Q: What is the target?

A: It is a pentapeptide repeat family protein from Cyanophyceae, or possibly one domain of it.

Q: Here is its sequence: MTQTIAQCALQGASELLSRYQRGERHFPQSCLEYAFLRGADLRGANLEGSDLHGANLRYANLRGSNLAKADLRCADLRYADLEGACLEGANLRGSLYNHSTCFPVGFDPVTAGMQPFEF

And here is the starting design, a 70-residue minibinder: QNPYYEGLTKKELLSLLKAILITVKEFLKYAILHAEESGSGYSEDDKKAIEEYKRDIAVIEARIAEVEAQ

The two are predicted to dock like this:
């Protein structure tokens, strides 16, 4: 049921952010499906191979993070800062971006299958 | 008008807008679930996220209606 999935995402996101605040940076293969990470500070975090499908990353700071091979399908990345992030092998199909989303040099959101939100 | 949508046929634009609508409706659903599961009533961050997604849905629905009327 969707409520069970939201409970898992809430627990996972809350624990991850607490560990980050204590100085931890390594969170590979994290279960963050539908996680509420709006405005989160995840600079330099290693999220390689993590499941971020449907995550709310609106306004998140992901500068210099490792998102290689991460599942970001249908994530909300409007206003997120991904400058310097590694997105090699990441799946961003269907994720949202806008003019304020900052991407690594050479990344093309159109080619990645992302959906612009500009109304 | 909007450079992100230039060159799309009416059918292609409607398909894109409807896909975005489905995505944002999912975001609203999980924002509400997050607010309900926190156990302390809706926080100000939860209220803000929910209001933002409701506004997004209204904007997309209005845009779809505009395109359909063309």
């Amino acid at each position: 049921m969707t409520q069970t999935i939201a409970q898992c995402a809430l627990q996972g996101a809350s624990e991850l952010l607490s560990r980050y605040q204590r100085g931890e940076r390594h969170f590979p293969q994290s279960c963050l499906e539908y996680a509420f990470l709006r405005g989160a500070d995840l600079r330099g975090a290693n999220l390689e191979g993590s499941d971020l499908h449907g995550a709310n990353l609106r306004y998140a700071n992901l500068r210099g993070s490792n998102l290689a091979k991460a599942d970001l399908r249908c994530a909300d990345l409007r206003y997120a800062d991904l400058e310097g992030a590694c997105l090699e092998g990441a799946n961003l199909r269907g994720s949202l971006y806008n003019h304020s989303t900052c991407f690594p040099v050479g990344f093309d959101p159109v080619t990645a299958g992302m959906q612009p939100f500009e109304f | 008008q909007n450079p992100y949508y230039e060159g799309l046929t009416k059918k292609e634009l409607l398909s894109l807008l409807k896909a975005i609508l489905i995505t944002v409706k999912e975001f609203l659903k999980y924002a509400i679930l997050h607010a309900e599961e926190s156990g302390s009533g809706y926080s100000e961050d939860d209220k803000k996220a929910i209001e933002e997604y409701k506004r997004d849905i209204a904007v997309i629905e209005a845009r779809i209606a505009e395109v359909e009327a063309q």

Where does it sit?

A: Two binder helices and an N-terminal loop lie against a site made mostly of target loops, with aromatic, polar and charged side chains. The structures are computed, and every effect described comes from a model's assessment of the interface, with nothing measured.

Q: How does the Y5L, Y53F variant stack up against the start, our first incumbent?

A: Behind it on predicted binding. Binder Tyr53, in helix 2, hydrogen bonds to target Asn56 and Asp76, while Tyr5, in the binder's loop, bonds to the backbone of target Pro116. Neither replacement has a hydroxyl, and these bonds vanish. Either loss could be responsible.

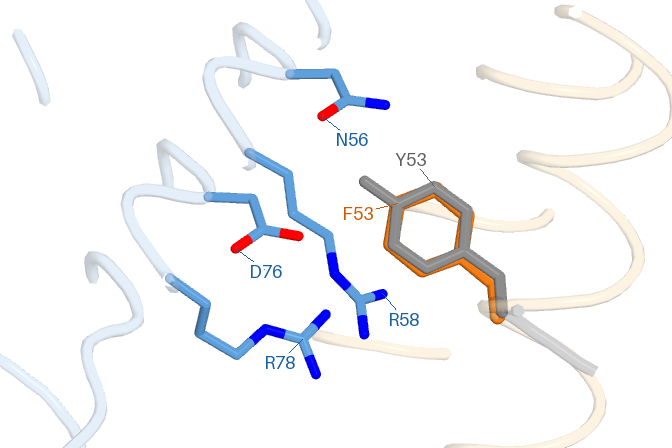
Y53F beside target Asn56, Arg58, Asp76 and Arg78, with the old side chain gray, the new one orange and target residues blue. Each close-up shows one of several predicted models, with close polar atoms joined by dashes; the text follows the consensus of the predictions, so the two can differ.

Q: What do Y5F and I20E do to the strength of the complex?

A: They are predicted to weaken it greatly. Binder Phe5 cannot keep the bond to target Pro116. In helix 1, Ile20 rests against target Gln115 and Phe117, which glutamate only grazes. A charge probably suits that partly greasy patch poorly, though the mutations are not separated.

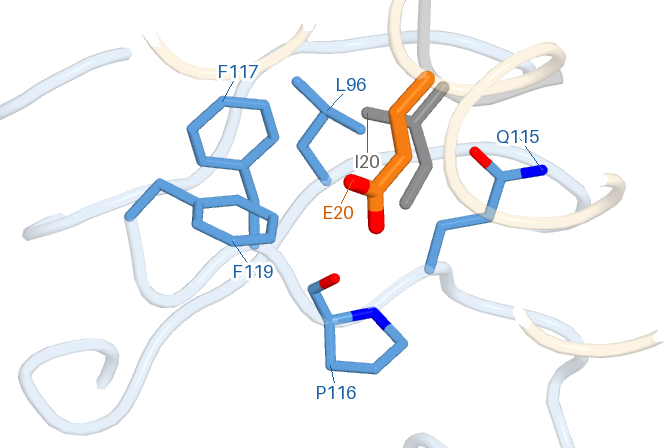
I20E beside target Gln115, Pro116, Phe117 and Phe119.

Q: Is complex formation favoured or disfavoured by F27V with E52A?

A: Disfavoured, in the model. Binder Phe27 covers target Gly54, Cys74, Ala75, Asp76 and Leu96, a surface the shorter valine hardly reaches. Alanine also removes the salt bridge from binder Glu52 to target Arg38.

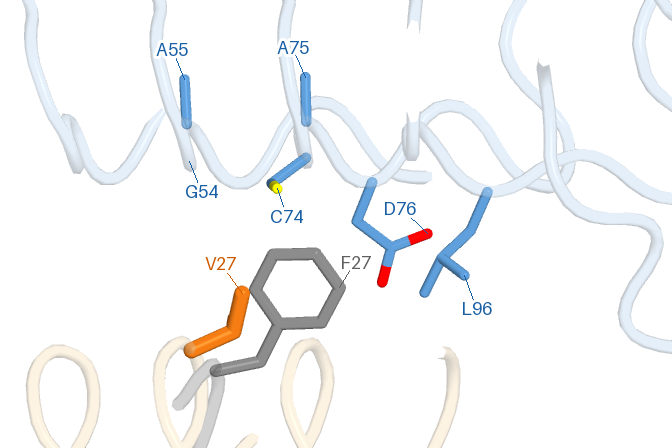
F27V beside target Gly54, Cys74, Ala75, Asp76 and Leu96.

Q: Where does the D46L, D56I variant stand against the incumbent?

A: Far behind on computed binding. Binder Asp56 forms salt bridges with target Arg58 and Arg78, whereas Asp46 only brushes target Phe36. Losing those bridges is a plausible cause, but the variant cannot be placed reliably, so its contacts are unknown.

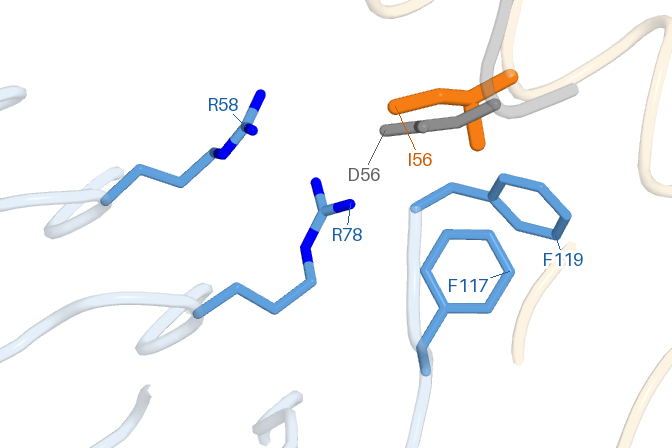
D56I with target Arg58, Arg78, Phe117 and Phe119.

Q: How do V24A, K29N, Y30F and L33Y affect the strength of the complex?

A: They are expected to weaken it. Along helix 1, Ala24 lets go of target Phe117, Asn29 and Phe30 lose target Thr2, and position 33 trades target Ala6 for Leu10. Thinner packing may explain it, but no single mutation can be blamed.

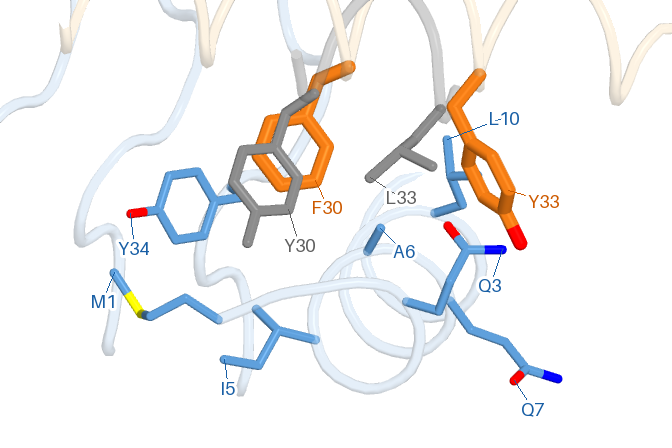
Y30F and L33Y near target Ala6, Leu10 and Tyr34.

Q: Does E52A alone favour or disfavour the complex?

A: It disfavours the modelled complex. Binder Glu52 pairs with target Arg38 and lies against Arg58, while alanine has neither the charge nor the reach. This suggests that an acid beside those arginines matters in its own right.

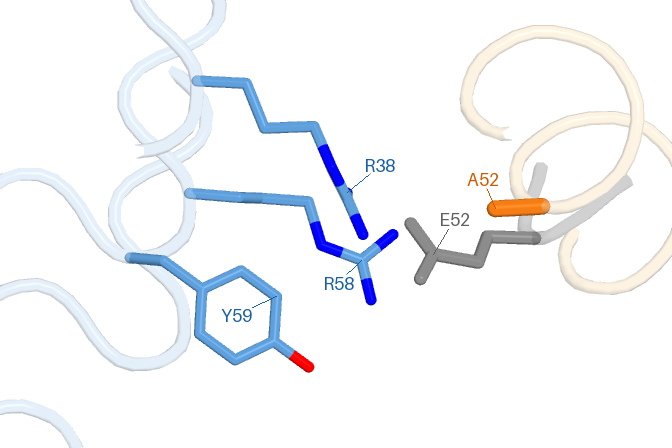
E52A beside target Arg38, Arg58 and Tyr59.

Q: How does a variant with Y5L, I20R, K29Y and L33V compare?

A: It trails the incumbent on predicted binding. Binder Arg20 gains a hydrogen bond to target Gln115 but gives up target Phe117. The other new side chains find no lasting partner, and the binder's loop loses contact with target Glu118. The new bond apparently cannot repay all that.

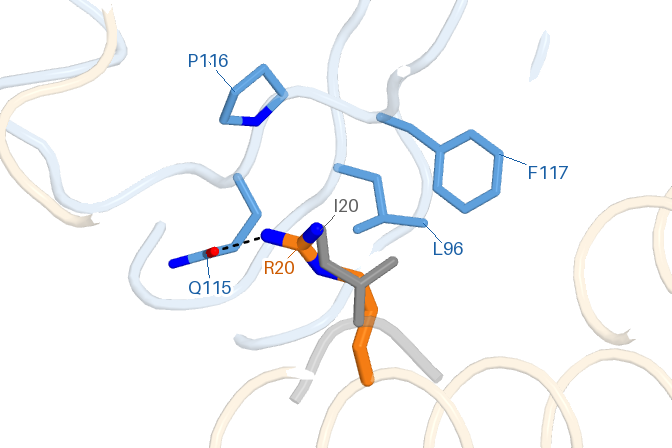
I20R beside target Leu96, Gln115, Pro116 and Phe117.

Q: What do T23S and K48A do to the complex?

A: They strengthen it in the prediction, and this variant becomes the incumbent. Binder Lys48 holds a positive charge near target Arg38. With alanine there, binder Asp45 forms a salt bridge to that arginine and meets target Phe36. Binder Ser23 loses threonine's packing against target Leu96, so relief of repulsion seems the likelier cause, though it is not isolated.

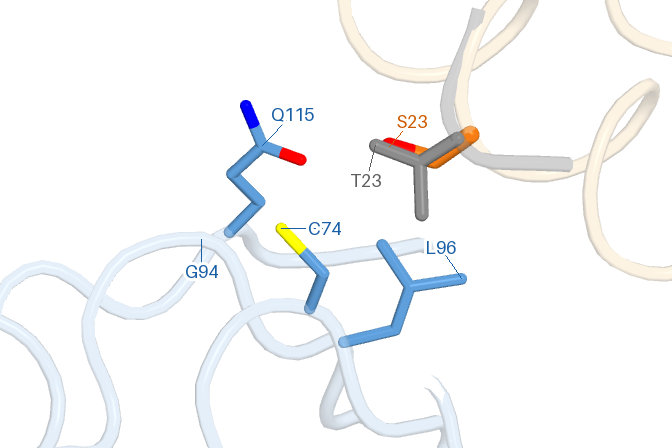
T23S beside target Cys74, Gly94, Leu96 and Gln115.

Q: Is formation favoured or disfavoured by I20M, Y30E, H34S and E36K?

A: Strongly disfavoured, as computed. Binder Ile20, Tyr30 and His34 lie against target aromatics Phe117, Tyr34 and Phe36 respectively, while binder Glu36 has no regular partner. That packing may be disrupted, but the variant's placement is too uncertain to tell.

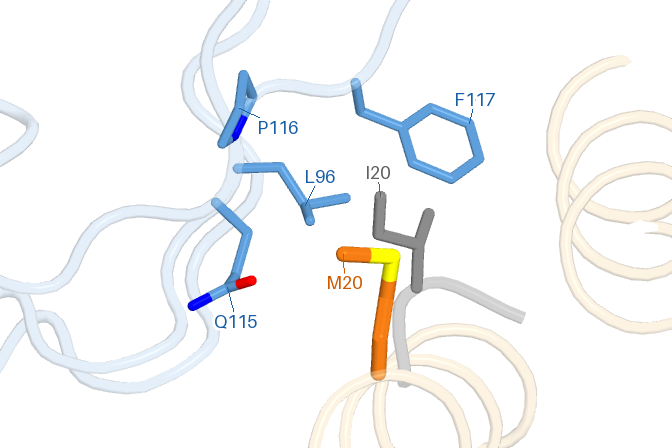
I20M with target Leu96, Gln115, Pro116 and Phe117.

Q: How does F27H stack up against the incumbent?

A: Ahead on predicted binding, so it is carried forward. Binder His27 keeps a ring against target Ala75 and Asp76, exchanges Leu96 for Gly54, and hydrogen bonds to the backbone of target Cys74. Binder Tyr53 also settles against target Asp76. A ring with polar nitrogens seems to suit this accessible stretch of backbone.

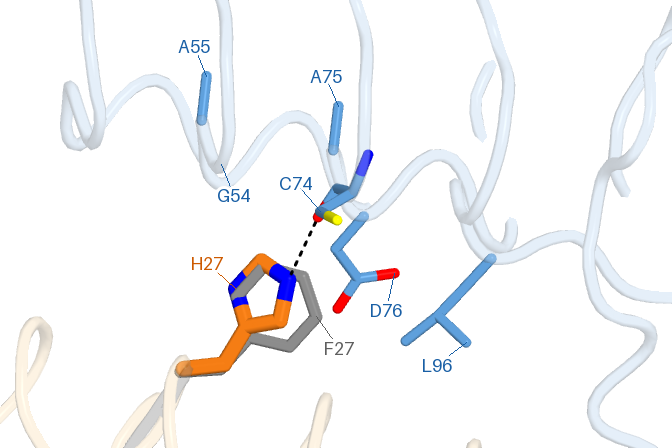
F27H beside target Gly54, Cys74, Ala75, Asp76 and Leu96.

Q: What does E37A do to the strength of the complex?

A: Nothing notable is predicted, and the incumbent stays. Neither glutamate nor alanine at this helix 1 position keeps hold of the target.

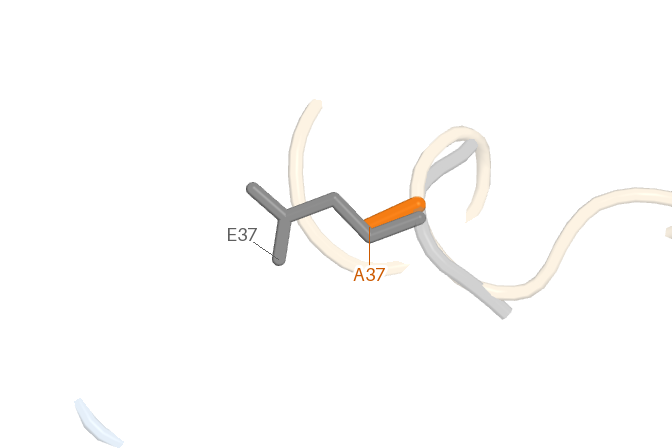
E37A, with no target residue near enough to draw.

Q: Do L16A, S23T, E26T and E37A together favour or disfavour formation?

A: They favour it in the model, and all four pass into the incumbent. The restored binder Thr23 packs against target Cys74 and Leu96, which serine only skims. Binder Thr26 keeps glutamate's contact with target Tyr34, position 16 stays off the interface, and Ala37 grazes target Leu10. The methyl of Thr23 may help, but the credit belongs to the set.

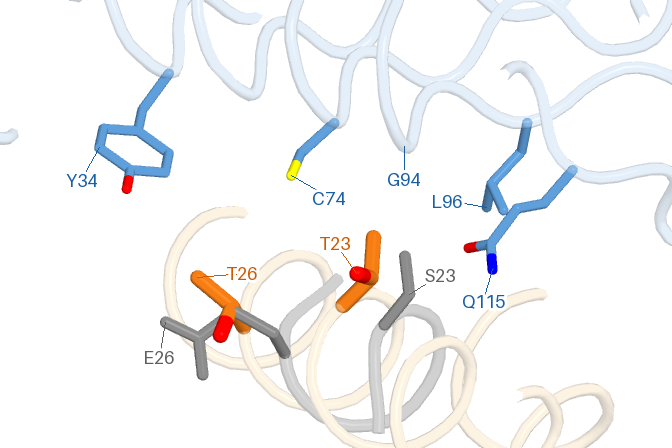
S23T and E26T beside target Tyr34, Cys74, Leu96 and Gln115.

Q: Where does the D46G, E52D variant stand?

A: Behind the incumbent on expected binding. Binder Glu52 now bridges target Arg38 and Arg58, but the shorter aspartate bridges only Arg38, and binder Asp45 loses its own salt bridge. Position 46 still only brushes target Phe36, although glycine could also loosen helix 2.

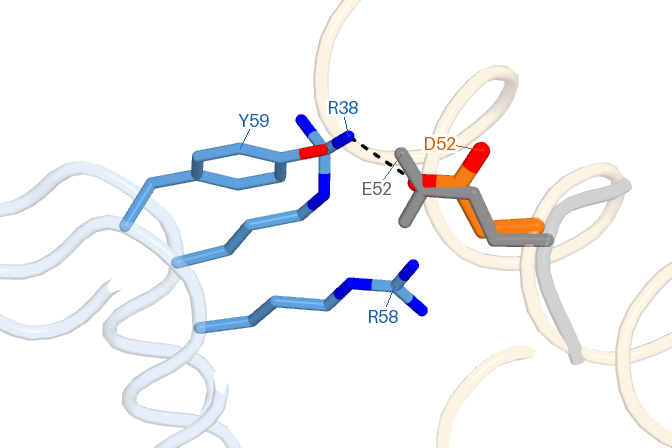
E52D beside target Arg38, Arg58 and Tyr59.

Q: How does D45Y change the strength of the complex?

A: It weakens the computed complex. Binder Tyr45 lies against target Phe36 and Arg38 and bonds to the latter's backbone, and further contacts appear elsewhere. However, aspartate's salt bridge to target Arg38 is gone, which suggests the charge pairing is worth more than the added contacts.

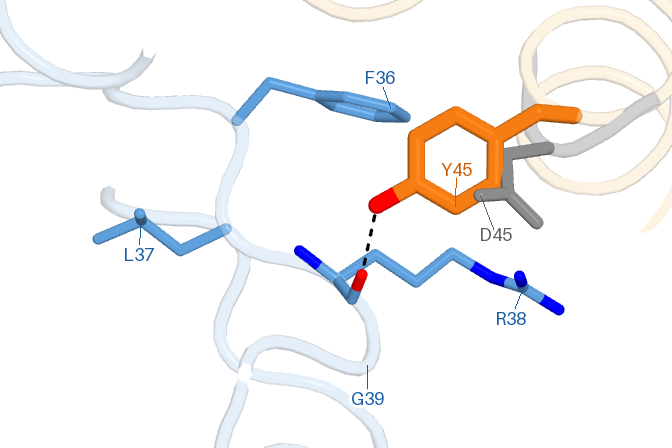
D45Y beside target Phe36, Leu37, Arg38 and Gly39.

Q: Is formation favoured or disfavoured by H34V?

A: Disfavoured, by prediction. Binder His34 spans target Leu10 and Phe36, while valine meets Ala6 and Leu10 and leaves Phe36. Binder Asp45 also disengages from target Phe36 and Arg38, so the histidine ring may help seat this whole corner.

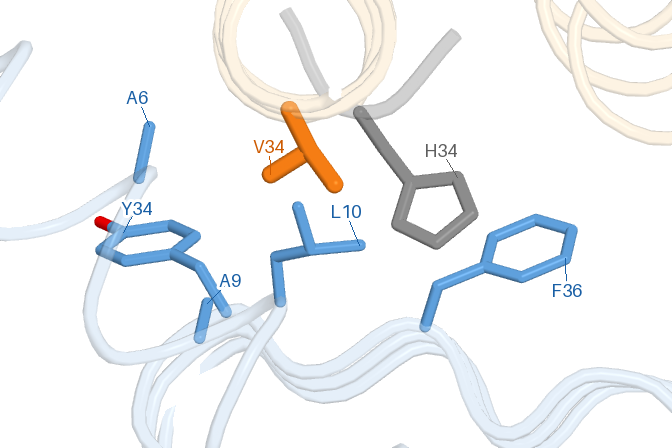
H34V beside target Ala6, Leu10 and Phe36.

Q: How does E52I compare with the incumbent?

A: Far behind on modelled binding. Isoleucine forfeits the salt bridges to target Arg38 and Arg58, scarcely reaching the latter, and binder Asp45 loses its bridge too. A branched, greasy side chain probably leaves these arginines poorly compensated.

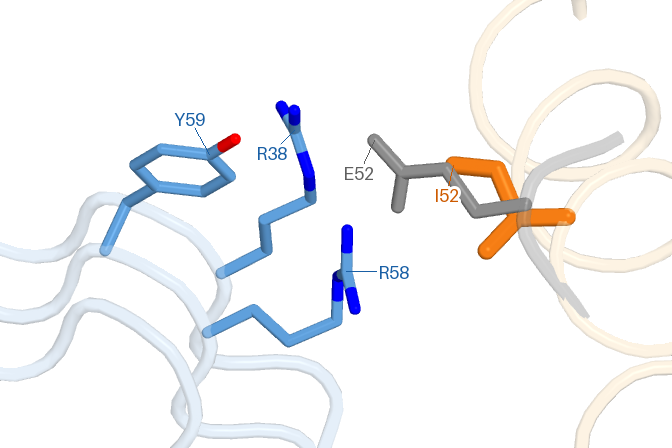
E52I beside target Arg38, Arg58 and Tyr59.

Q: What do T26V, D46R, A49M and R63Q do to the complex?

A: They are predicted to weaken it sharply. Binder Val26 nearly loses target Tyr34, and binder Asp45 parts from target Phe36 and Arg38. Binder Met49 and Gln63 retain target Phe36 and Phe119 respectively, while Arg46 finds no stable partner. Added bulk or positive charge near Asp45 may be at fault, but the contacts do not settle it.

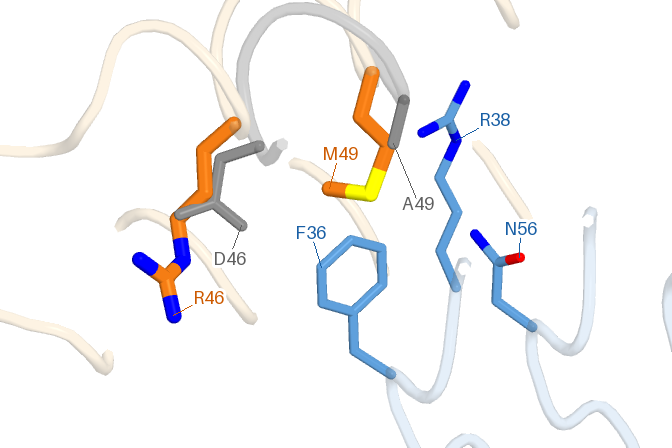
A49M and D46R near target Phe36, Arg38 and Asn56.

Q: Do E52Q and D56S favour or disfavour formation?

A: They disfavour it, as modelled. Binder Gln52 hydrogen bonds to target Arg38, and Ser56 to target Arg78 and the Phe119 backbone, but the acids' salt bridges disappear. Neutral hydrogen bonds seem an incomplete substitute.

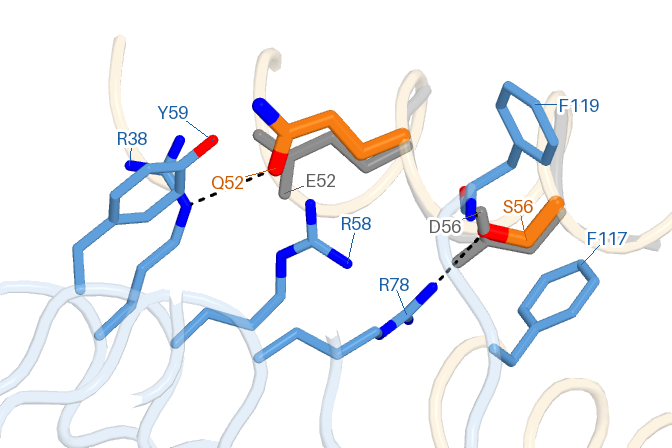
D56S and E52Q beside target Arg38, Arg58, Arg78 and Phe119.

Q: How does D56A stack up?

A: Behind the incumbent on predicted binding. Binder Ala56 still touches target Phe117 but cannot pair with Arg58 or Arg78, and binder Tyr5 and Leu17 slip off target Phe119. The carboxylate appears to be what counts here.

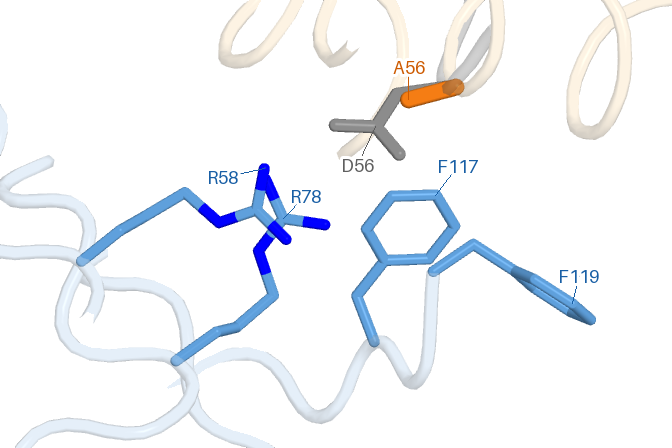
D56A beside target Arg58, Arg78, Phe117 and Phe119.

Q: Which design comes out best overall?

A: The one carrying L16A, E26T, F27H, E37A and K48A, with position 23 back to threonine. It is predicted to bind far better than the start, and its interface is modelled with confidence.

Its sequence is: QNPYYEGLTKKELLSALKAILITVKTHLKYAILHAEASGSGYSEDDKAAIEEYKRDIAVIEARIAEVEAQ

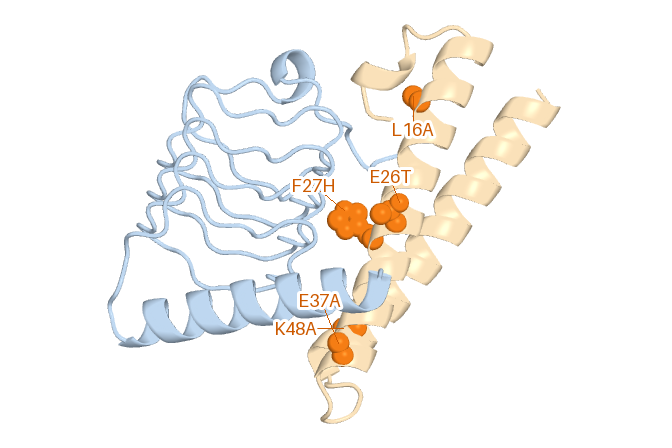
The whole final complex, with the target pale blue, the binder pale orange and side chains that differ from the start as orange spheres.

Q: So what does this target want from a binder?

A: The predictions favour acids along helix 2, at Asp45, Glu52 and Asp56, facing target Arg38, Arg58 and Arg78. Replacing any one of those acids alone sets the design back. They also favour histidine at binder position 27, where it packs and bonds to the target backbone, and at 34, against target Leu10 and Phe36.

With less certainty, because the mutations come in groups, they favour a small neutral residue at binder position 48, tyrosines able to hydrogen bond at 5 and 53, threonine at 23, and a hydrophobic Ile20. The last joins binder Leu17, Val59 and Ile60 around target Phe117 and Phe119.

They argue against positive charge near the target's arginines, against shrinking the rings at binder positions 27 and 34 to valine, and against trading salt bridges for extra packing or neutral hydrogen bonds.